Q: What surface does this nanobody cover on its target, a DUF1987 domain-containing protein from a Flavobacteriales bacterium?

Target: MEAINIKATRNTPAIRFDPVAHTFLLVGNSIPENAGEFYGPVISMIKDNMPALPDGTSFIFCLPYFNSSSLKAVYLLLTEIKSGMERGKKFDLVWHVEEEDDFMTEAAETFTEMTDLEFIFKTGLIEA

Starting nanobody: EVQLVESGGGLVQAGGSLRLSCVASGISLSGRNLAWYRQPPGNERDWVATIFLEAEVYADSVKGRFTVSRDNAKNTLYLQMNSLEPEDTATYYCWDRRAKIWGQGTLVTVSS

Structure prediction before any mutation:
């Protein structure tokens, strides 16, 4: 899969894919006006390149805040990852939360229940 | 005391519809992270639908047939179930994630 290098803005997270390390990062606040336009190309790229992603590919999330359209977009992204894992892919899934942040904790738990994915939870914000 | 009480279950023929209600007391449902789950006879609870940040998200097995909604004035979470199938037979529970509270459940039986 080709590299992804989307820089964070005030309203959109950073999205990065390192094709050498096979590390996917989604980091930052997500309040885009059009979540489908922002996330759609990334979701399609993961879906279309799923066969080429090796076992041990890491997906790392850190979302301090997000709006409802971002919730739906992130859920769709996770369902593509889940589909790959159901077909035999072995990915590492990591979710970063701040210890005292009820929103981040509630969001991470919600995505876990909706997808039935096994996330490794880590404390502390990260930068892309 | 915070309580969630489901109602509206019953016996229905395949292809039919039901509307489930989950009435809350002791807590306002406005703006809350709420879900419907179901437990088929002899099986584990399965996620059905969630309303969070005013987004509605559905399990694939019910997408297009079920609709979750919230009426803040009535402090009630709804599940509208259309085109019911025998595999929808289950006890349905509402869930408040922040409060970590389940209702007692309402039984839905779909006959073929």
């Amino acid at each position: 899969m080709e590299a992804i290098n989307i820089k964070a803005t005030r309203n959109t997270p950073a999205i990065r894919f390192d094709p050498v390390a096979h590390t996917f990062l989604l980091v930052g606040n997500s309040i885009p006006e059009n979540a489908g336009e922002f996330y759609g190309p990334v979701i399609s790229m993961i879906k279309d390149n799923m066969p080429a992603l090796p076992d041990g590919t890491s997906f790392i999330f850190c979302l301090p805040y997000f709006n409802s359209s971002s919730l739906k977009a992130v859920y769709l992204l996770l369902t593509e990852i889940k589909s790959g894992m159901e077909r035999g892919k072995k990915f590492d899934l990591v979710w970063h939360v701040e210890e005292e942040d009820d929103f981040m904790t509630e969001a991470a738990e919600t995505f876990t229940e909706m997808t039935d994915l096994e996330f490794i939870f880590k404390t502390g914000l990260i930068e892309a | 005391e915070v309580q969630l009480v489901e109602s509206g279950g019953g016996l229905v023929q395949a292809g039919g519809s039901l509307r489930l209600s989950c009435v809350a007391s002791g807590i306002s449902l406005s703006g809350r992270n709420l879900a419907w789950y179901r437990q088929p006879p002899g099986n584990e609870r399965d996620w059905v639908a969630t309303i969070f940040l005013e987004a509605e998200v559905y399990a694939d097995s019910v997408k297009g047939r079920f609709t979750v909604s919230r009426d803040n004035a009535k402090n009630t979470l709804y599940l509208q179930m259309n085109s019911l199938e025998p595999e929808d037979t289950a006890t349905y529970y509402c869930w408040d994630r922040r409060a970590k509270i389940w209702g007692q459940g309402t039984l839905v039986t779909v006959s073929s």

A: A mostly helical one, numbered sequentially here, as is the nanobody. The binder's CDR2 meets a largely hydrophobic patch, including target F66, L71, Y75, F103 and M114, while CDR3 faces the target's acidic E106, E109 and E113. Every structure and outcome is computed by prediction, with no assay behind it.

Q: Binder F52 rests against target L71, E106 and A107, and binder K100 pairs with target E109. Can F52D+K100R be regarded as beneficial?

A: No, it is predicted to be highly detrimental, and no reliable pose emerges. Putting a charge where a ring meets hydrophobic surface is a plausible cause, though neither mutation is isolated.

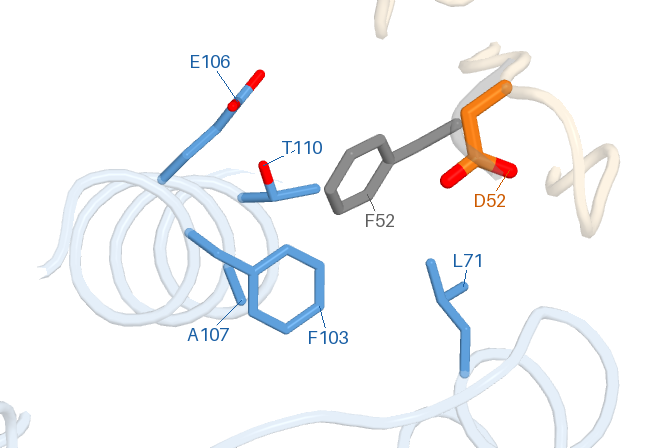
F52D overlaid on the earlier pose near target L71, E106 and A107, with the old side chain gray, the new one orange and target residues blue. Here and below, any dashes link polar atoms that lie close in one sampled model; only those that persist from model to model count as bonds in the text.

Q: Binder V57 touches target Y75 and M114. Binder R97 lies along target E106 and E109, hydrogen-bonds to T110 and forms a salt bridge with E113. Does V57I+R97Y sacrifice binding strength?

A: Yes, predicted strength drops. I57 adds target L71, but Y97 only leans on T110 and E113. Losing arginine's polar bonds may outweigh the extra packing.

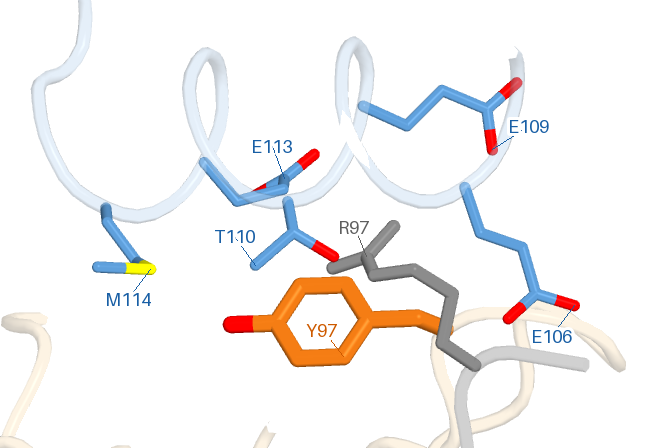
R97Y beside target E106, E109, T110 and E113.

Q: Binder T50 contacts target M114. Would T50N+V57I+R97Y be a gain or a loss?

A: A predicted loss. N50 only grazes target T110, I57 meets L71 and M114, and Y97 keeps just E106. Tyrosine again seems a poor substitute, though T50N may contribute.

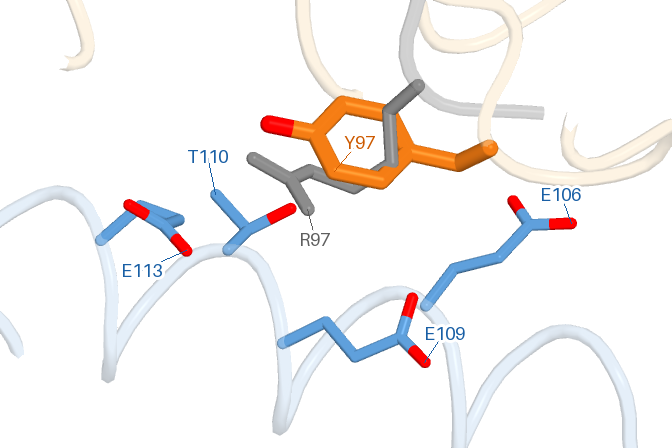
R97Y with target E106, E109, T110 and E113.

Q: Binder L53 nestles among target F66, S68, L71 and F103, binder Y58 brushes Y75, and K100 has its salt bridge. Is L53Y+Y58H+K100F a weaker or stronger partner?

A: Much weaker, the prediction suggests. Y53 retains only target F103, H58 remains marginal, and F100 finds no stable contact. Both a poorly fitting ring at 53 and the lost charge pair could matter.

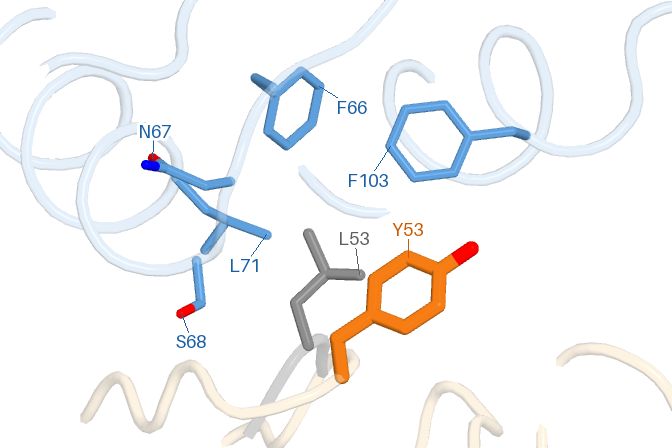
L53Y among target F66, S68, L71 and F103.

Q: Binder W95 skims target E113, which R97 also engages. Does W95F+R97K improve or worsen binding?

A: It worsens predicted binding. F95 has no lasting contact. K97 keeps target E106 and the E113 salt bridge but loses E109 and T110, so positive charge alone seems insufficient.

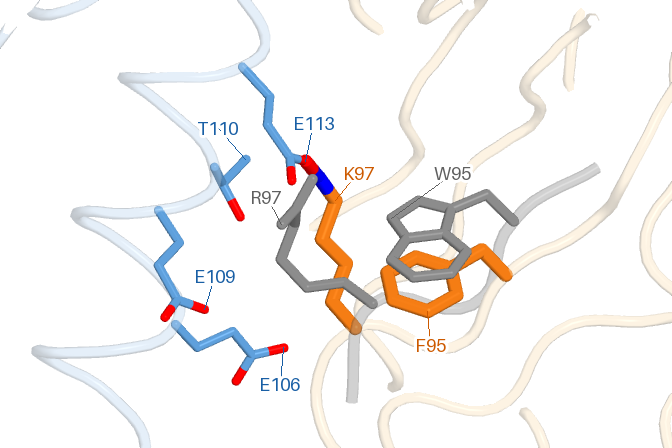
W95F+R97K facing target E106, E109, T110 and E113.

Q: How would V57I alone, at the position touching target Y75 and M114, change engagement?

A: It strengthens modelled engagement and becomes the incumbent. I57 keeps both neighbours and adds target L71 and K72, its extra carbon probably filling space against the helix. That points to R97Y as the liability in their earlier pairing.

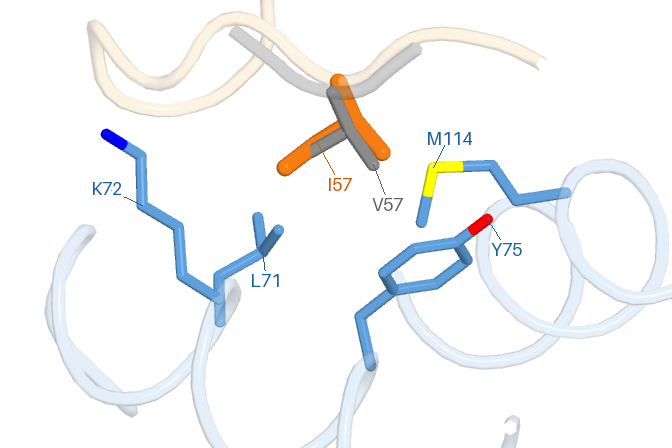
V57I against target L71, K72, Y75 and M114.

Q: Can L53R, replacing the leucine beside target F66, S68, L71 and F103, be considered beneficial?

A: No, it is computed to be severely detrimental. R53 hydrogen-bonds to target Y65 and the F66 backbone and keeps F103, but leaves S68 and L71. Binder K100 also loses its salt bridge. A long, charged chain apparently cannot replace compact hydrophobic packing here.

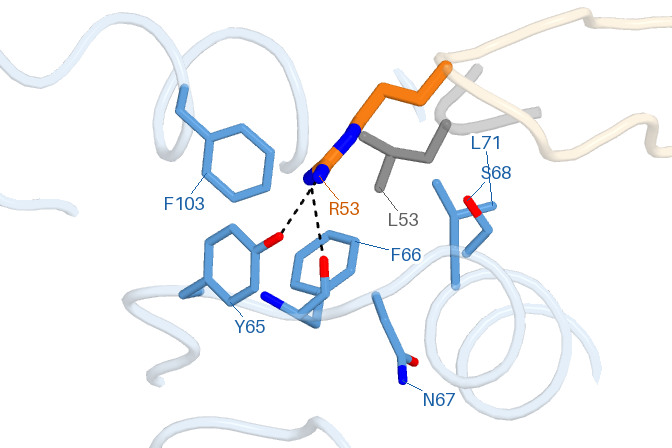
L53R near target Y65, F66, L71 and F103.

Q: In the incumbent, binder A55 touches target K72, while R97 contacts E106 and forms salt bridges with E109 and E113. Does A55V+R97L sacrifice strength?

A: No, predicted strength improves, and both mutations carry forward. V55 spans target S68, L71 and K72, while L97 lies against E106 and E109. Nonpolar contact, including with the glutamates' carbon stems, may compensate for the lost salt bridges, but neither mutation can take sole credit.

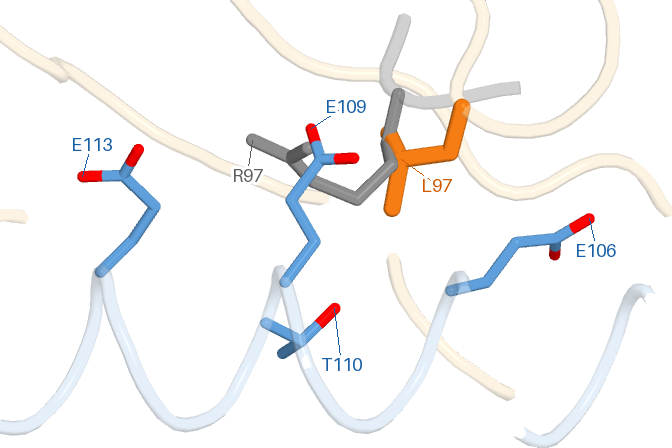
R97L alongside target E106, E109, T110 and E113.

Q: Binder L53 now contacts target F66, N67, S68 and F103. Would L53I be a gain or a loss?

A: A large predicted loss. I53 touches target F66 and L71 and makes a backbone hydrogen bond to S68, but gives up N67 and F103. Isoleucine branches nearer the backbone, which may fit badly in this version of the loop. The contacts hardly explain so large a drop.

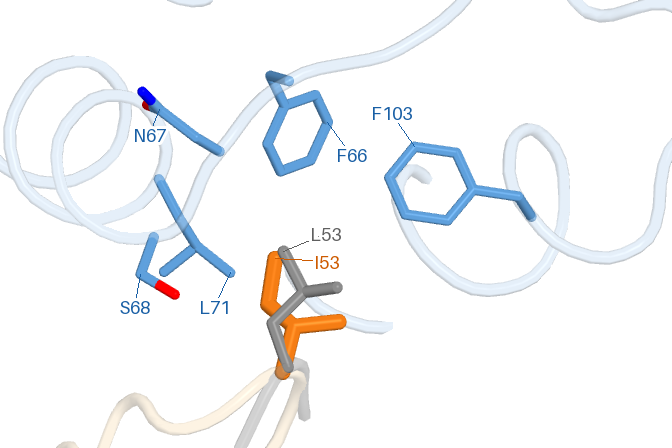
L53I beside target F66, N67, S68, L71 and F103.

Q: Binder T50 now only grazes target T110, and L53 is as before. Is T50H+L53F a weaker or stronger partner?

A: Far weaker, by prediction. H50 settles against target T110, but F53 holds only F103, as tyrosine did. A ring may be too bulky for this recess, although T50H could share the blame.

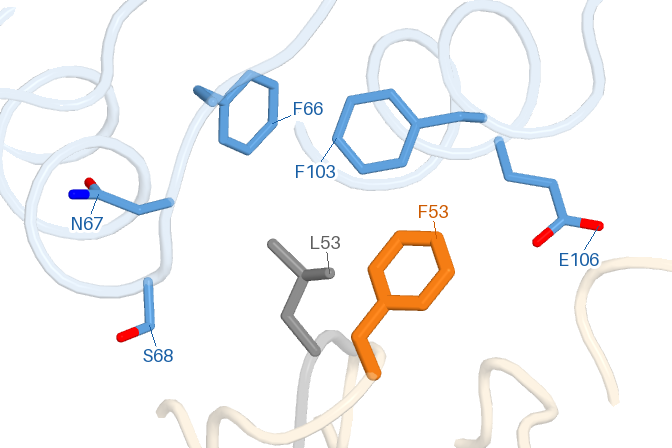
L53F near target F66, N67, S68 and F103.

Q: Binder I57 currently rests on target M114, with L53 in the same recess. Does L53R+I57T improve or worsen binding?

A: It sharply worsens predicted binding, leaving no trustworthy pose. Arginine already fared badly at 53, and threonine probably removes useful hydrophobic surface at 57.

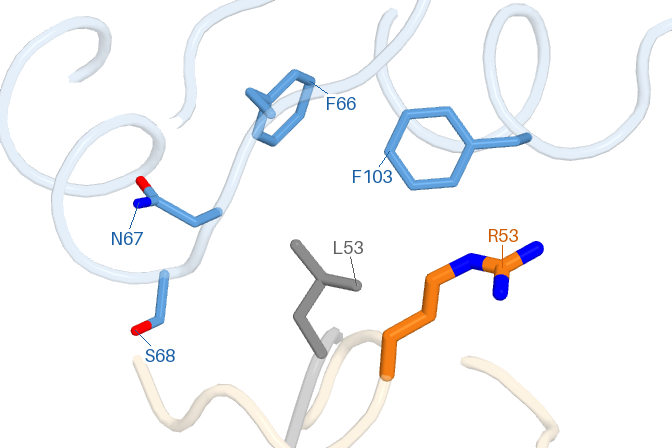
L53R with target F66, N67, S68 and F103.

Q: Binder N33, in CDR1, hydrogen-bonds to target E106, V55 touches S68, L71 and K72, and L53 is unchanged. How would N33S+L53I+V55A affect engagement?

A: It strengthens predicted engagement, giving a new incumbent. S33 contacts target E106, with a backbone hydrogen bond, and also bonds to T110. I53 meets F66, N67, S68 and L71, and A55 keeps valine's neighbours. Since L53I alone fared poorly, smaller residues at 33 or 55 may let isoleucine settle.

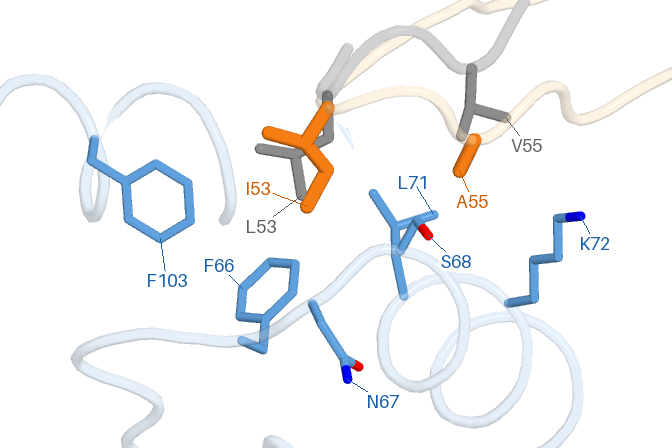
L53I+V55A against target F66, S68, L71 and K72.

Q: Binder R32 brushes target E106, while F52 covers L71, F103, E106, A107 and T110. Can R32K+F52L be regarded as beneficial?

A: No, it is expected to be highly detrimental, with no dependable pose. R32K is a conservative change at the margin, so losing the broad aromatic ring is the likelier cause.

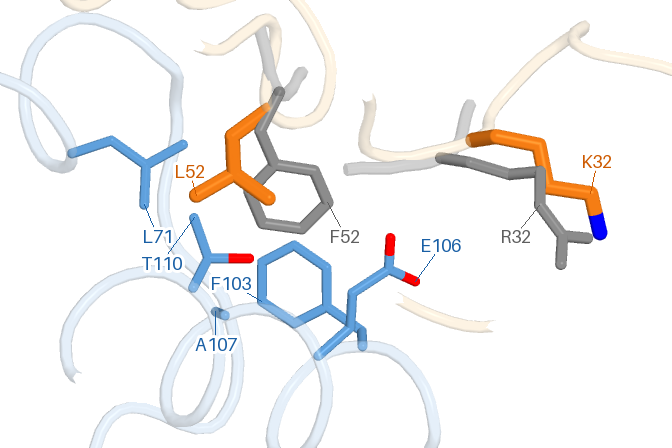
R32K+F52L near target L71, F103, E106, A107 and T110.

Q: Binder L97 now lies across target E106, E109, T110 and E113. Does L97H sacrifice strength?

A: Yes, modelled strength falls. H97 hydrogen-bonds to target E113 but loses the other neighbours. Broad coverage of this helix seems worth more than that bond.

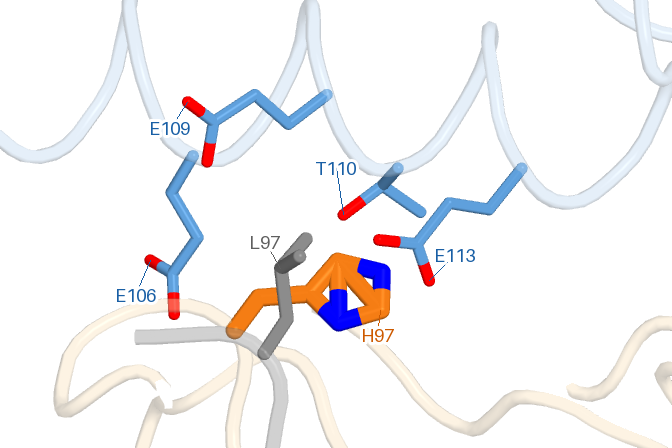
L97H facing target E106, E109, T110 and E113.

Q: Binder S33 bonds to target E106 and T110. Would S33R be a gain or a loss?

A: A heavy loss in the prediction. R33 keeps target T110 and gains a salt bridge with E113, but abandons E106, and binder L97 loses T110. Arginine probably crowds a spot that suits a small polar residue.

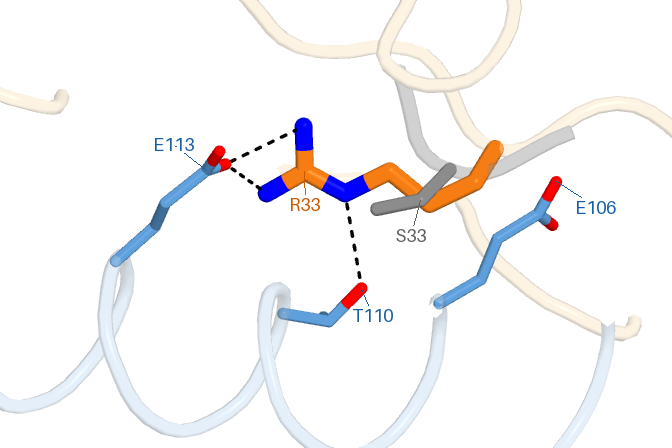
S33R beside target E106, T110 and E113.

Q: With binder R32 skimming target E106 and K100 paired with E109, is R32V+K100R a weaker or stronger partner?

A: Much weaker, as modelled. V32 touches target E106 and R100 keeps the salt bridge, so the local contacts do not explain it. Binder F52 loses F103, and I53 trades N67 and S68 for F103, hinting that CDR2 shifts.

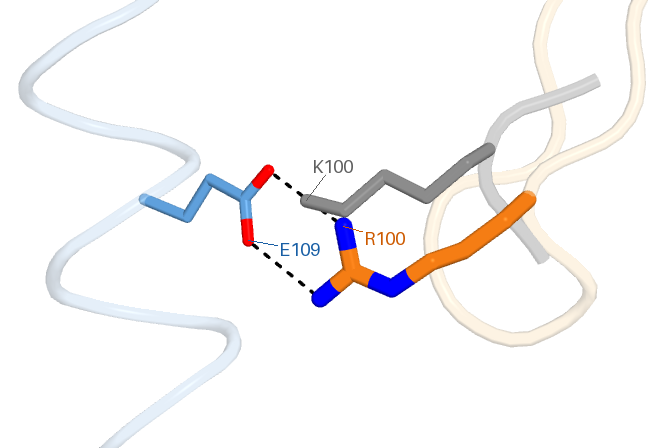
K100R with target E109.

Q: Binder A55 sits against target S68, L71 and K72, W95 now hydrogen-bonds to E113, and L97 spans E106, E109, T110 and E113. Does A55D+W95H+L97N improve or worsen binding?

A: It greatly worsens predicted binding, and the pose is uncertain. Each mutation makes a contacting side chain more polar, probably undermining the packing, but their effects cannot be separated.

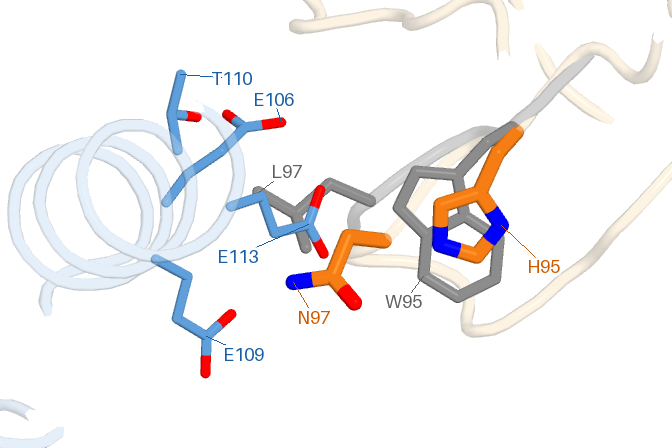
W95H+L97N overlaid on the earlier pose near target E106, E109, T110 and E113.

Q: Which candidate is best overall?

A: The one carrying N33S+L53I+V57I+R97L, with alanine restored at 55. Its interface is confidently modelled, and it is predicted to bind far better than the start.

Final nanobody: EVQLVESGGGLVQAGGSLRLSCVASGISLSGRSLAWYRQPPGNERDWVATIFIEAEIYADSVKGRFTVSRDNAKNTLYLQMNSLEPEDTATYYCWDLRAKIWGQGTLVTVSS

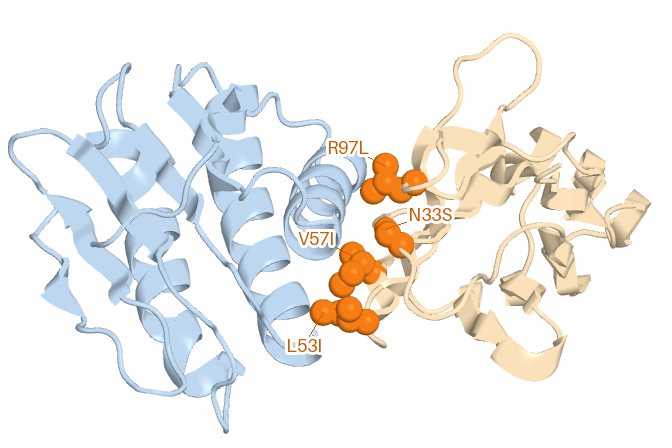
The final complex, with the target pale blue, the binder pale orange and side chains that differ from the start as orange spheres.

Q: What does this target want from a binder?

A: The predictions favor a closely fitted hydrophobic CDR2. That means phenylalanine at binder 52 over target L71, F103 and A107, an aliphatic residue at 53 beside F66, and isoleucine at 57 against L71, Y75 and M114. Isoleucine at 53 is favored only in the company of binder S33 and A55.

Along the acidic helix, they favor a small polar residue at binder 33 for target E106 and T110, with leucine at 97. Binder R98 and K100 retain salt bridges with target E106 and E109, while binder Y37 and W95 hydrogen-bond to E113.

They disfavor arginine at binder 33 or 53, and rings at 53 or 97. Replacing F52 also looks risky, though it is only seen alongside other mutations. A new salt bridge or hydrogen bond seems a poor trade when it costs the surrounding fit.